# Design review: a minibinder against a DUF4097 domain-containing protein

The target is a DUF4097 domain-containing protein from Cystobacterineae, possibly one domain of a longer chain. The site poses a mixed problem. Exposed β-strands offer backbone for pairing, but the side chains between them alternate between greasy valines and leucines, small polar serines and threonines, and scattered charges, many of them acidic. A binder has to pair strands, bury hydrophobic surface and answer those charges all at once.

Target sequence: MHLVVKVPRGSELEVSAVGAPVKVTGVTGSMEVSTVNGDVSLLGSRGRLEVTTVGGSVELRPDDIDNTEVSTVSGNVKLKLPRDAGARVEFSSVGGRFNGGGGSMGSIERRYGDGEHPVEISTVNGSLDLQSDSAMN

The starting design is an 87-residue minibinder. Its first strand pairs with two stretches of target backbone, around Met1 to Val7 and Pro21 to Thr25. Its second strand pairs with Glu12 to Val18, and its helices cover the neighboring surface.

Starting design: AEVEVEINALVRIRFSGPGGGRFEFYAFRDERKDSLSLTLRENPDPELDPRYKRFILEMLRDEFEKYRGSEAVRRIFERFMRRFMRS

Structures and binding changes alike were computed, never measured. Each variant was compared with the best design so far, the baseline.

## Variant 1: F80L/F84M

As far as binding the target goes, F80L/F84M was predicted to be strongly beneficial. Both residues sit on the binder's second helix. Phe80 had packed against target Ser34, Thr35 and Val36; Leu80 touched Ser34 and Thr52. Phe84 had covered Ser16, Ala17 and Val18; Met84 reached Ser16, Ser34 and Thr35. Smaller or more flexible side chains may suit this partly polar surface better than two aromatic rings, though the edits were not separated. Both were carried forward.

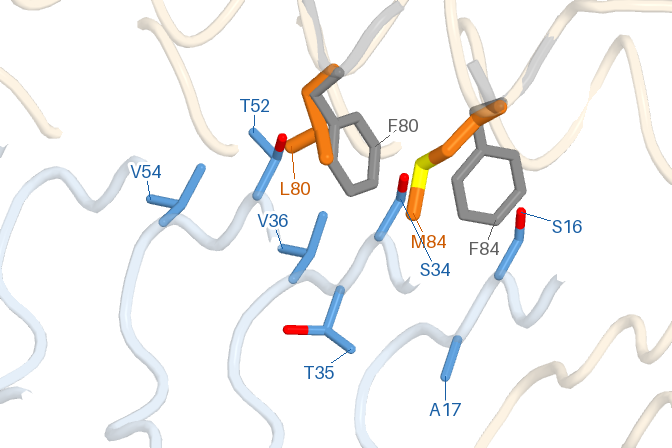
F80L/F84M near target residues Ser16, Ser34, Thr35 and Thr52, with the old side chains in gray, the new ones in orange and the target's in blue. In every panel, a dashed line is a polar contact in that particular model; some don't hold up in repeat predictions, and the text doesn't count them.

## Variant 2: E6N/L10H

Binding was evaluated for E6N/L10H, which was predicted to hurt it. Glu6, on the binder's first strand, had a backbone hydrogen bond with target Pro21 and packed against it; Asn6 kept only the packing. His10, on the second strand, retained the backbone bond to Val18. Binder Asn8 and Arg12 also lost hydrogen bonds to Gly19 and Ser16. The weakened polar network may explain the result, but not which edit caused it. The baseline stood.

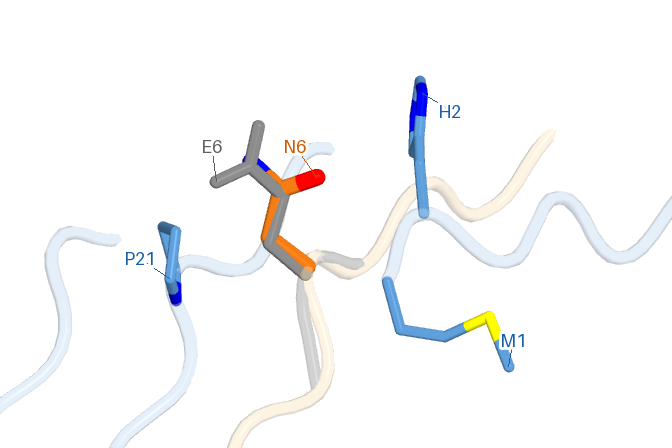
E6N beside target residues Met1, His2 and Pro21.

## Variant 3: V3N/I56R

Binding to the target was what was examined for the V3N/I56R variant, and the predicted result was a large loss relative to the baseline. Val3, in the middle of the first strand, paired with the backbone of target Val5 and packed between Leu13 and Val24. Ile56, on the first helix, made only marginal contact with Val18. The variant's predicted complex was too uncertain to read new contacts from. Polar Asn3 probably suited the greasy pocket poorly, although Arg56 may have contributed. Neither edit was kept.

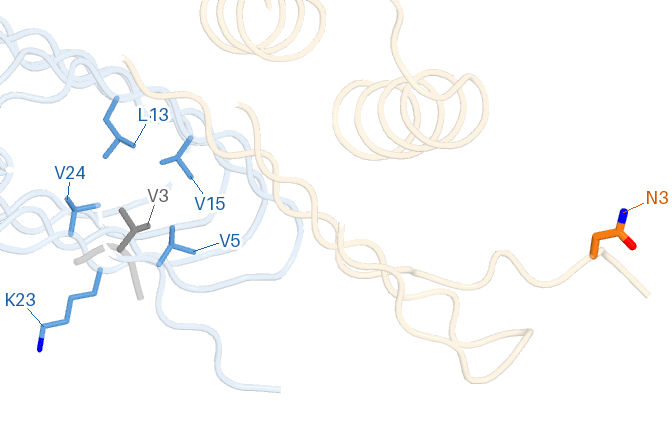
V3N, laid onto the earlier design's pose, near target residues Val5, Leu13 and Val24.

## Variant 4: E63L/R79Q

Carrying E63L/R79Q, the binder was predicted to be about unchanged in binding relative to the baseline. On the first helix, Leu63 still packed on target Val36 but gave up Glu63's hydrogen bond to Asn37. On the second, Gln79 lost Arg79's salt bridge with Glu69, yet kept its bond to Ser71 and added one to Thr52. That extra polar contact may have offset the lost charge pair. With no gain predicted, Glu63 and Arg79 stayed.

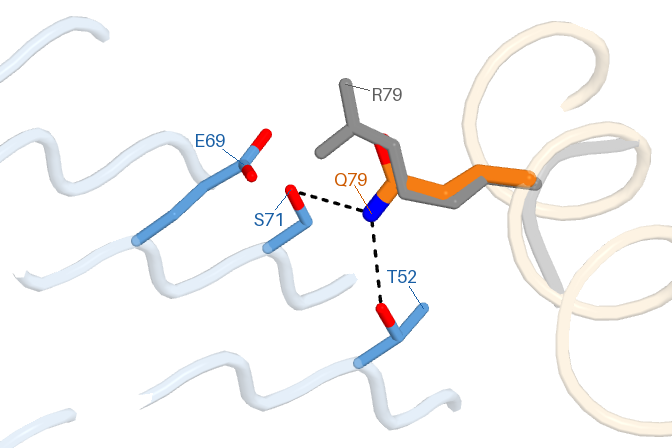
R79Q near target residues Thr52, Glu69 and Ser71.

## Variant 5: A9V/I13H

A9V/I13H vs. the baseline (predicted binding): a large advantage to the baseline. Both positions lie on the second strand. Ala9 had packed on target Val18, which Val9 scarcely met. Ile13 had filled the space beside Val5 and Val15, whereas His13 turned up against Leu13 instead. Replacing a greasy side chain with a more polar one among valines is a likely cause, but the Ala9 change was never tested apart from it. Both edits were dropped.

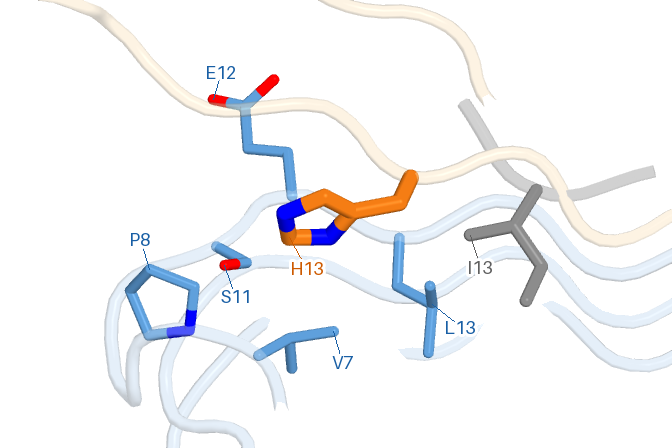
I13H near target residues Val7, Glu12 and Leu13, with the old binder laid onto the new pose.

## Variant 6: R12S/R86H

Entry for R12S/R86H: relative to the baseline, predicted binding deteriorated badly. Arg12, on the second strand, used both its backbone and its side chain to hydrogen-bond target Ser16; Ser12 kept the backbone bond alone. Arg86, near the end of the chain, formed a salt bridge with Glu32, while His86 made only a faint contact with Glu14. Salt bridges from binder Arg14 to Glu14 and from Arg83 to Glu69 vanished too. Less positive charge facing an acidic surface is a plausible reason. The baseline kept both arginines.

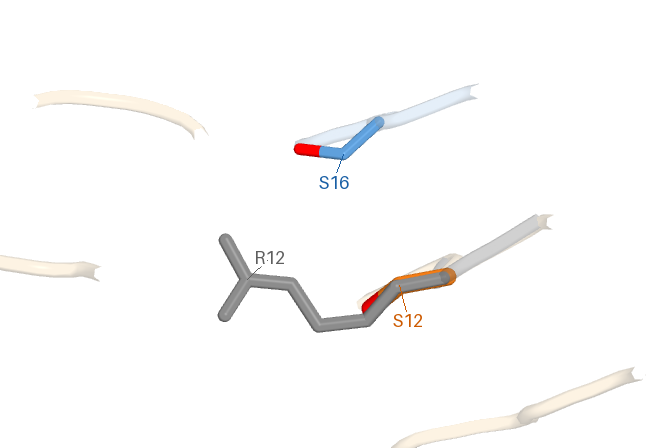
R12S beside target residue Ser16.

## Variant 7: A27S/L80D

As far as binding the target goes, A27S/L80D was predicted to be strongly detrimental. Ala27, on the third strand, had only grazed target Leu3. Leu80, gained earlier, packed against Ser34 and Thr52. No trustworthy arrangement was predicted for the variant, so its new contacts are unknown. Putting a charged Asp where Leu had packed is the likelier problem, though the pairing leaves this unproven. Leu80 and Ala27 remained.

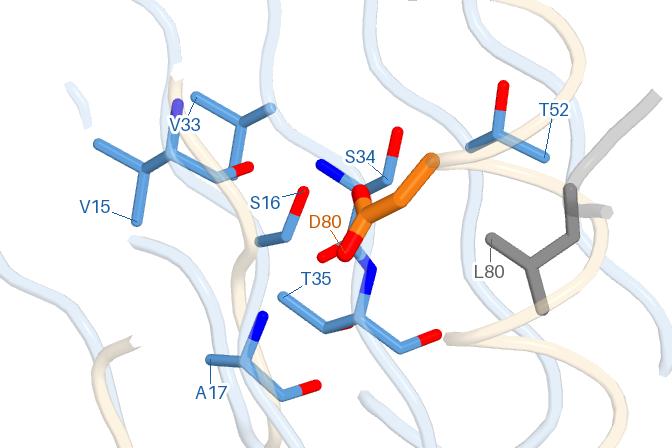
L80D, laid onto the earlier design's pose, near target residues Ser34, Thr35 and Thr52.

## Variant 8: A1P/F55Y

Binding was evaluated for A1P/F55Y, which was predicted to neither help nor hurt it appreciably. Pro1, at the start of the first strand, kept Ala1's backbone hydrogen bond with target Val7 and its packing on Arg9, Gly26 and Val27. Tyr55, on the first helix, packed on Val18 just as Phe55 had. The unchanged contacts fit the predicted tie. The baseline was left as it was.

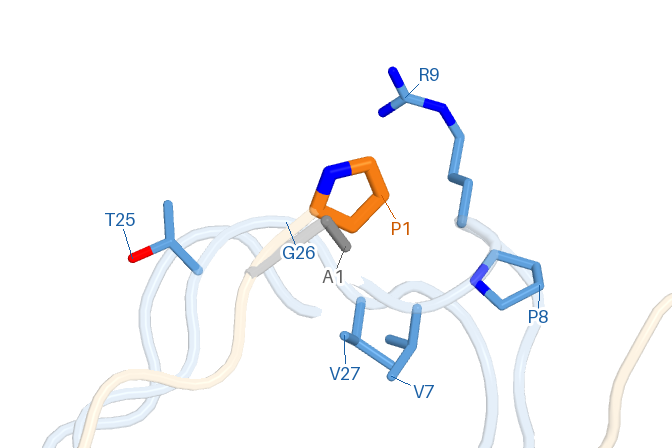
A1P near target residues Val7, Arg9, Gly26 and Val27.

## Variant 9: V3F/A72I

Binding to the target was what was examined for the V3F/A72I variant, and the predicted result was a loss relative to the baseline. Phe3 kept the backbone bond with target Val5 and still packed on Val24, but no longer on Leu13. Ile72, on the second helix, improved on Ala72's slight contact with Val124, while neighboring Val73 lost its own contact there. Phe3 may simply be too large for the space Val3 filled, but Ile72 could share the blame. Val3 and Ala72 were retained.

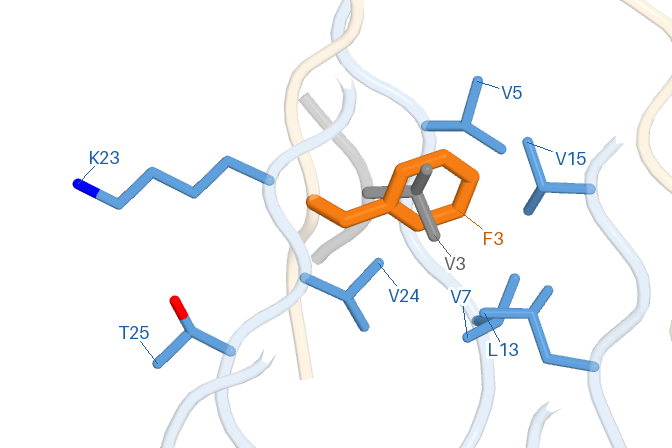
V3F near target residues Val5, Leu13 and Val24.

## Variant 10: I7N/A9K

Carrying I7N/A9K, the binder was predicted to be improved in binding relative to the baseline. Ile7, in the loop after the first strand, had packed on target Leu3 and formed a backbone hydrogen bond with Met1. Asn7 gave up the packing, kept that bond and added a side-chain hydrogen bond to Met1's backbone. Lys9 replaced Ala9's packing on Val18 with a backbone hydrogen bond. The added hydrogen bonds may account for the gain, which the two edits must share. Both joined the baseline.

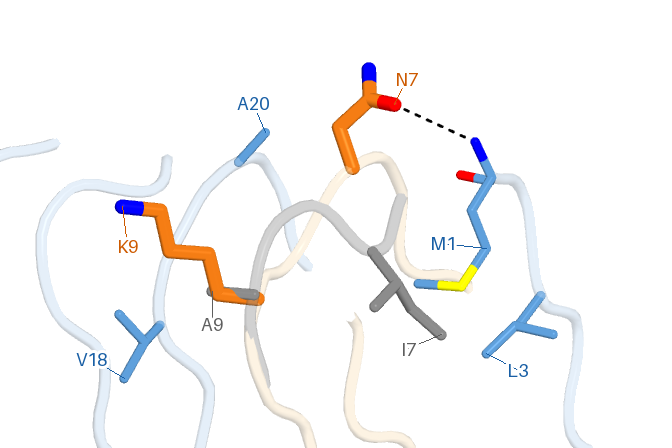
I7N/A9K near target residues Met1, Leu3, Val18 and Ala20.

## Variant 11: E6W/I76N

E6W/I76N vs. the baseline (predicted binding): advantage to the baseline. Trp6 kept the backbone bond with target Pro21 and spread over His2, Pro21 and Lys23, where Glu6 had packed on His2 alone. On the second helix, Asn76 held on to Val73 but lost Ile76's contact with Thr72. The broader contact of Trp6 evidently did not make up the difference; less greasy packing at position 76 may be part of the reason. Glu6 and Ile76 stayed.

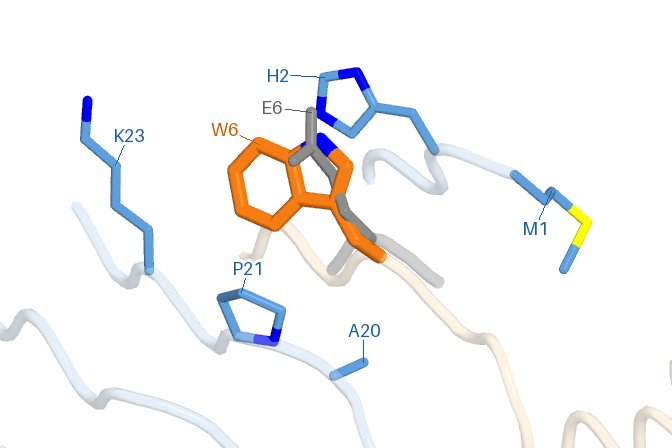
E6W near target residues His2, Pro21 and Lys23.

## Variant 12: I13W/M84S

Entry for I13W/M84S: relative to the baseline, predicted binding deteriorated severely. Ile13 packed between target Val5 and Val15, and Met84 covered Ser16, Ser34 and Thr35. The predicted complex was too unreliable to show what replaced those contacts. Trp13 may be too bulky and Ser84 too small for their places, but the two effects cannot be told apart. Neither edit went forward.

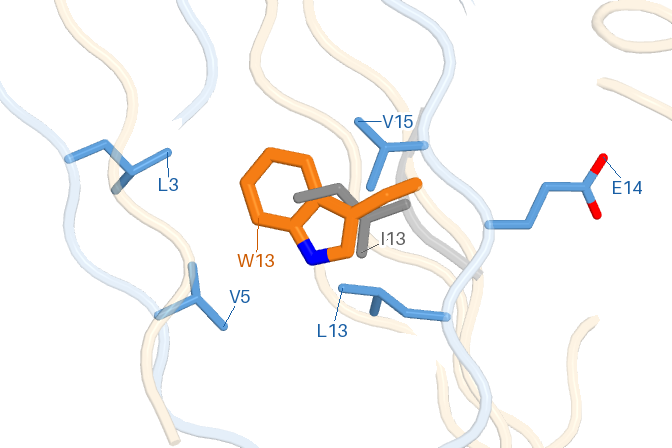
I13W near target residues Val5, Leu13 and Val15.

## Variant 13: E6D/L10M

As far as binding the target goes, E6D/L10M was predicted to be about neutral. Asp6 lost Glu6's backbone hydrogen bond with target Pro21 and made only light contact around it. Met10 kept the backbone bond to Val18 and added packing on Ala17. That new greasy contact may have balanced the loss at position 6. The baseline did not change.

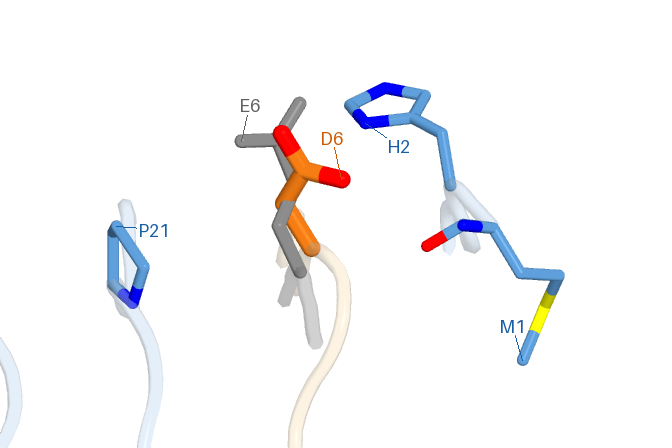
E6D near target residues Met1, His2 and Pro21.

## Variant 14: R12E/F15Y

Binding was evaluated for R12E/F15Y, which was predicted to hurt it greatly. Glu12 preserved the backbone bond with target Ser16, and Tyr15 packed on Val7, Pro8 and Leu13 exactly as Phe15 had. Nearby, however, binder Arg14 lost its salt bridge with Glu14, and Tyr52 its hydrogen bond to Ser16. Reversing the charge at position 12 close to an acidic residue is a reasonable suspect, with Tyr15 not excluded. Arg12 and Phe15 were kept.

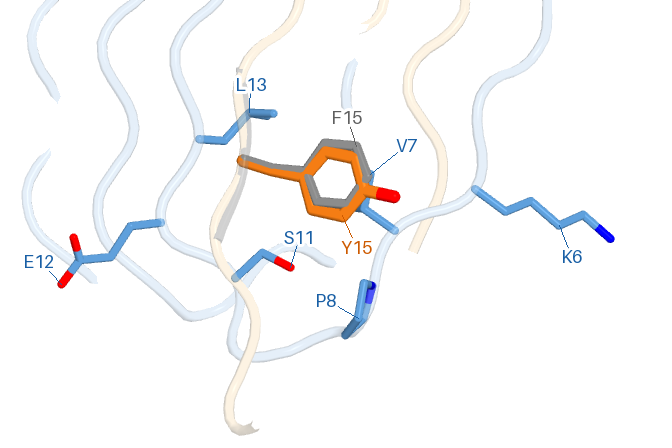
F15Y near target residues Val7, Pro8 and Leu13.

## Variant 15: E6P/S16R

Binding to the target was what was examined for the E6P/S16R variant, and the predicted result was a loss relative to the baseline. Pro6 packed on target His2 and Pro21 but lost the backbone bond with Pro21. Arg16, on the second strand, kept Ser16's backbone bond with Glu12. Binder Val5 lost its packing on Leu3 and Val22, a possible reason for the decline. The missing bond at position 6 is not a full explanation, since Asp6 lacked it in a variant that tied. Both edits were set aside.

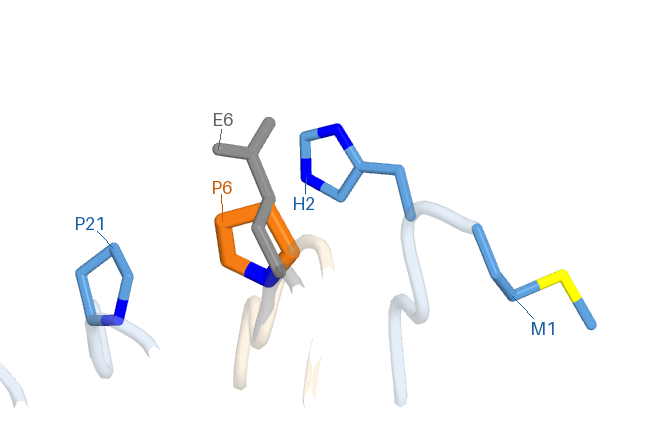
E6P, from the variant with S16R, near target residues His2 and Pro21.

## Variant 16: R12H/L36M

Carrying R12H/L36M, the binder was predicted to be impaired in binding relative to the baseline. His12 kept the backbone bond with target Ser16, and Met36, on the fourth strand, still packed on Met1 as Leu36 had. The visible change was again at binder Arg14, which lost its packing and salt bridge with Glu14. Weaker positive charge at position 12 may matter, though the contacts do not prove it. Arg12 and Leu36 stayed.

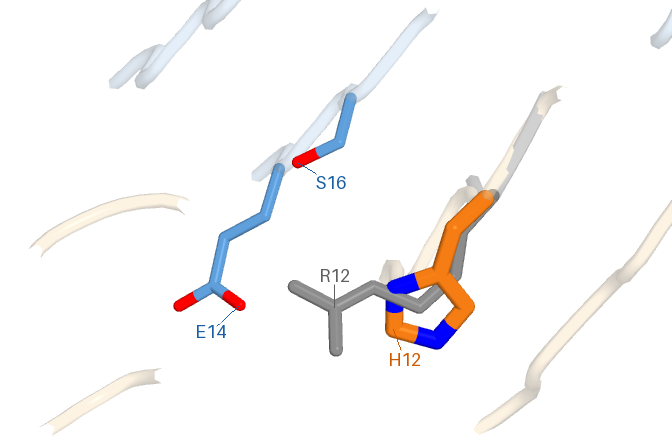
R12H near target residues Glu14 and Ser16.

## Variant 17: E6P/F25V

E6P/F25V vs. the baseline (predicted binding): advantage to the baseline. Pro6 again packed on target His2 and Pro21 without the backbone bond. On the third strand, Phe25 had packed on Leu3 and Val5; the smaller Val25 hardly met Leu3. Binder Val5 lost Leu3 as well. Reduced greasy cover over Leu3 is a likely contributor, but Pro6 clouds the reading. The baseline remained.

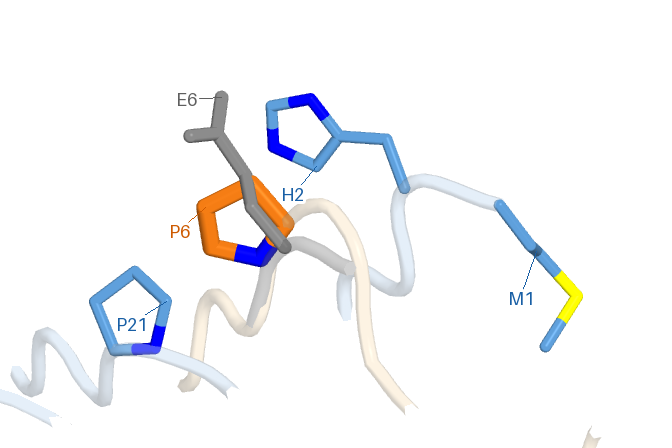
E6P, from the variant with F25V, near target residues His2 and Pro21.

## Variant 18: N7P/F25Y

Entry for N7P/F25Y: relative to the baseline, predicted binding deteriorated. Pro7 lost both of Asn7's hydrogen bonds with target Met1 and packed on Leu3 instead. Tyr25 kept Phe25's contact with Val5 but not the one with Leu3. Binder Lys9 also lost its backbone bond with Val18. The missing hydrogen bonds offer a plausible reason, though Tyr25 may have added to the harm. Asn7 and Phe25 were kept.

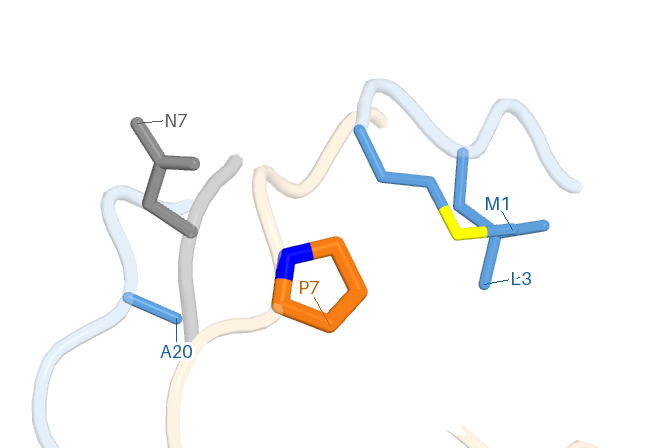
N7P near target residues Met1, Leu3 and Ala20.

## The final design

The best design carried F80L/F84M and I7N/A9K, and was predicted to bind far better than the starting design.

Final design: AEVEVENNKLVRIRFSGPGGGRFEFYAFRDERKDSLSLTLRENPDPELDPRYKRFILEMLRDEFEKYRGSEAVRRIFERLMRRMMRS

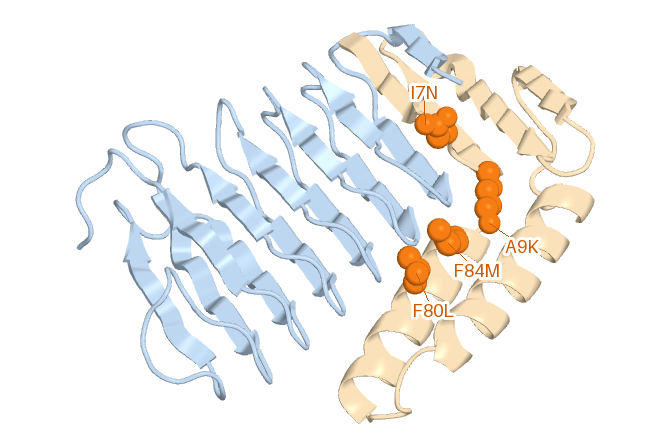
The whole final complex, with the target in pale blue, the binder in pale orange and the side chains that differ from the start as orange spheres.

## What this target wants from a binder

The predictions favor a compact greasy core on the paired strands. Position 3 wants a mid-sized hydrophobic residue: Val outdid both Asn and Phe. Ile is the best choice seen at 13, where His and Trp both came with large predicted losses, and Phe is the best seen at 25. Each of these tests included a second edit, so the preferences are likely rather than proven.

On the second helix, Leu80 and Met84 suit the surface around target Ser16, Ser34, Thr35 and Thr52. Asp at 80 and Ser at 84 are best avoided, with the same caution about their partners.

Polar and charged positions matter too. Arg12 looks worth keeping, since Ser, Glu and His all appeared in weaker variants. Arg14, Arg83 and Arg86 answer target Glu14, Glu32, Glu50 and Glu69, though 14 and 83 were never edited directly. Asn7 and Lys9 were favored as a pair, and Pro at 7 was not. At position 6 an acidic residue is the safest choice: Asp tied, while variants with Asn, Trp or Pro fell behind.

Some positions look tolerant. Pro1 and Tyr55 came through together without a predicted cost, as did Leu63 and Gln79. Those places offer room to adjust other properties while the core and the arginines are left alone.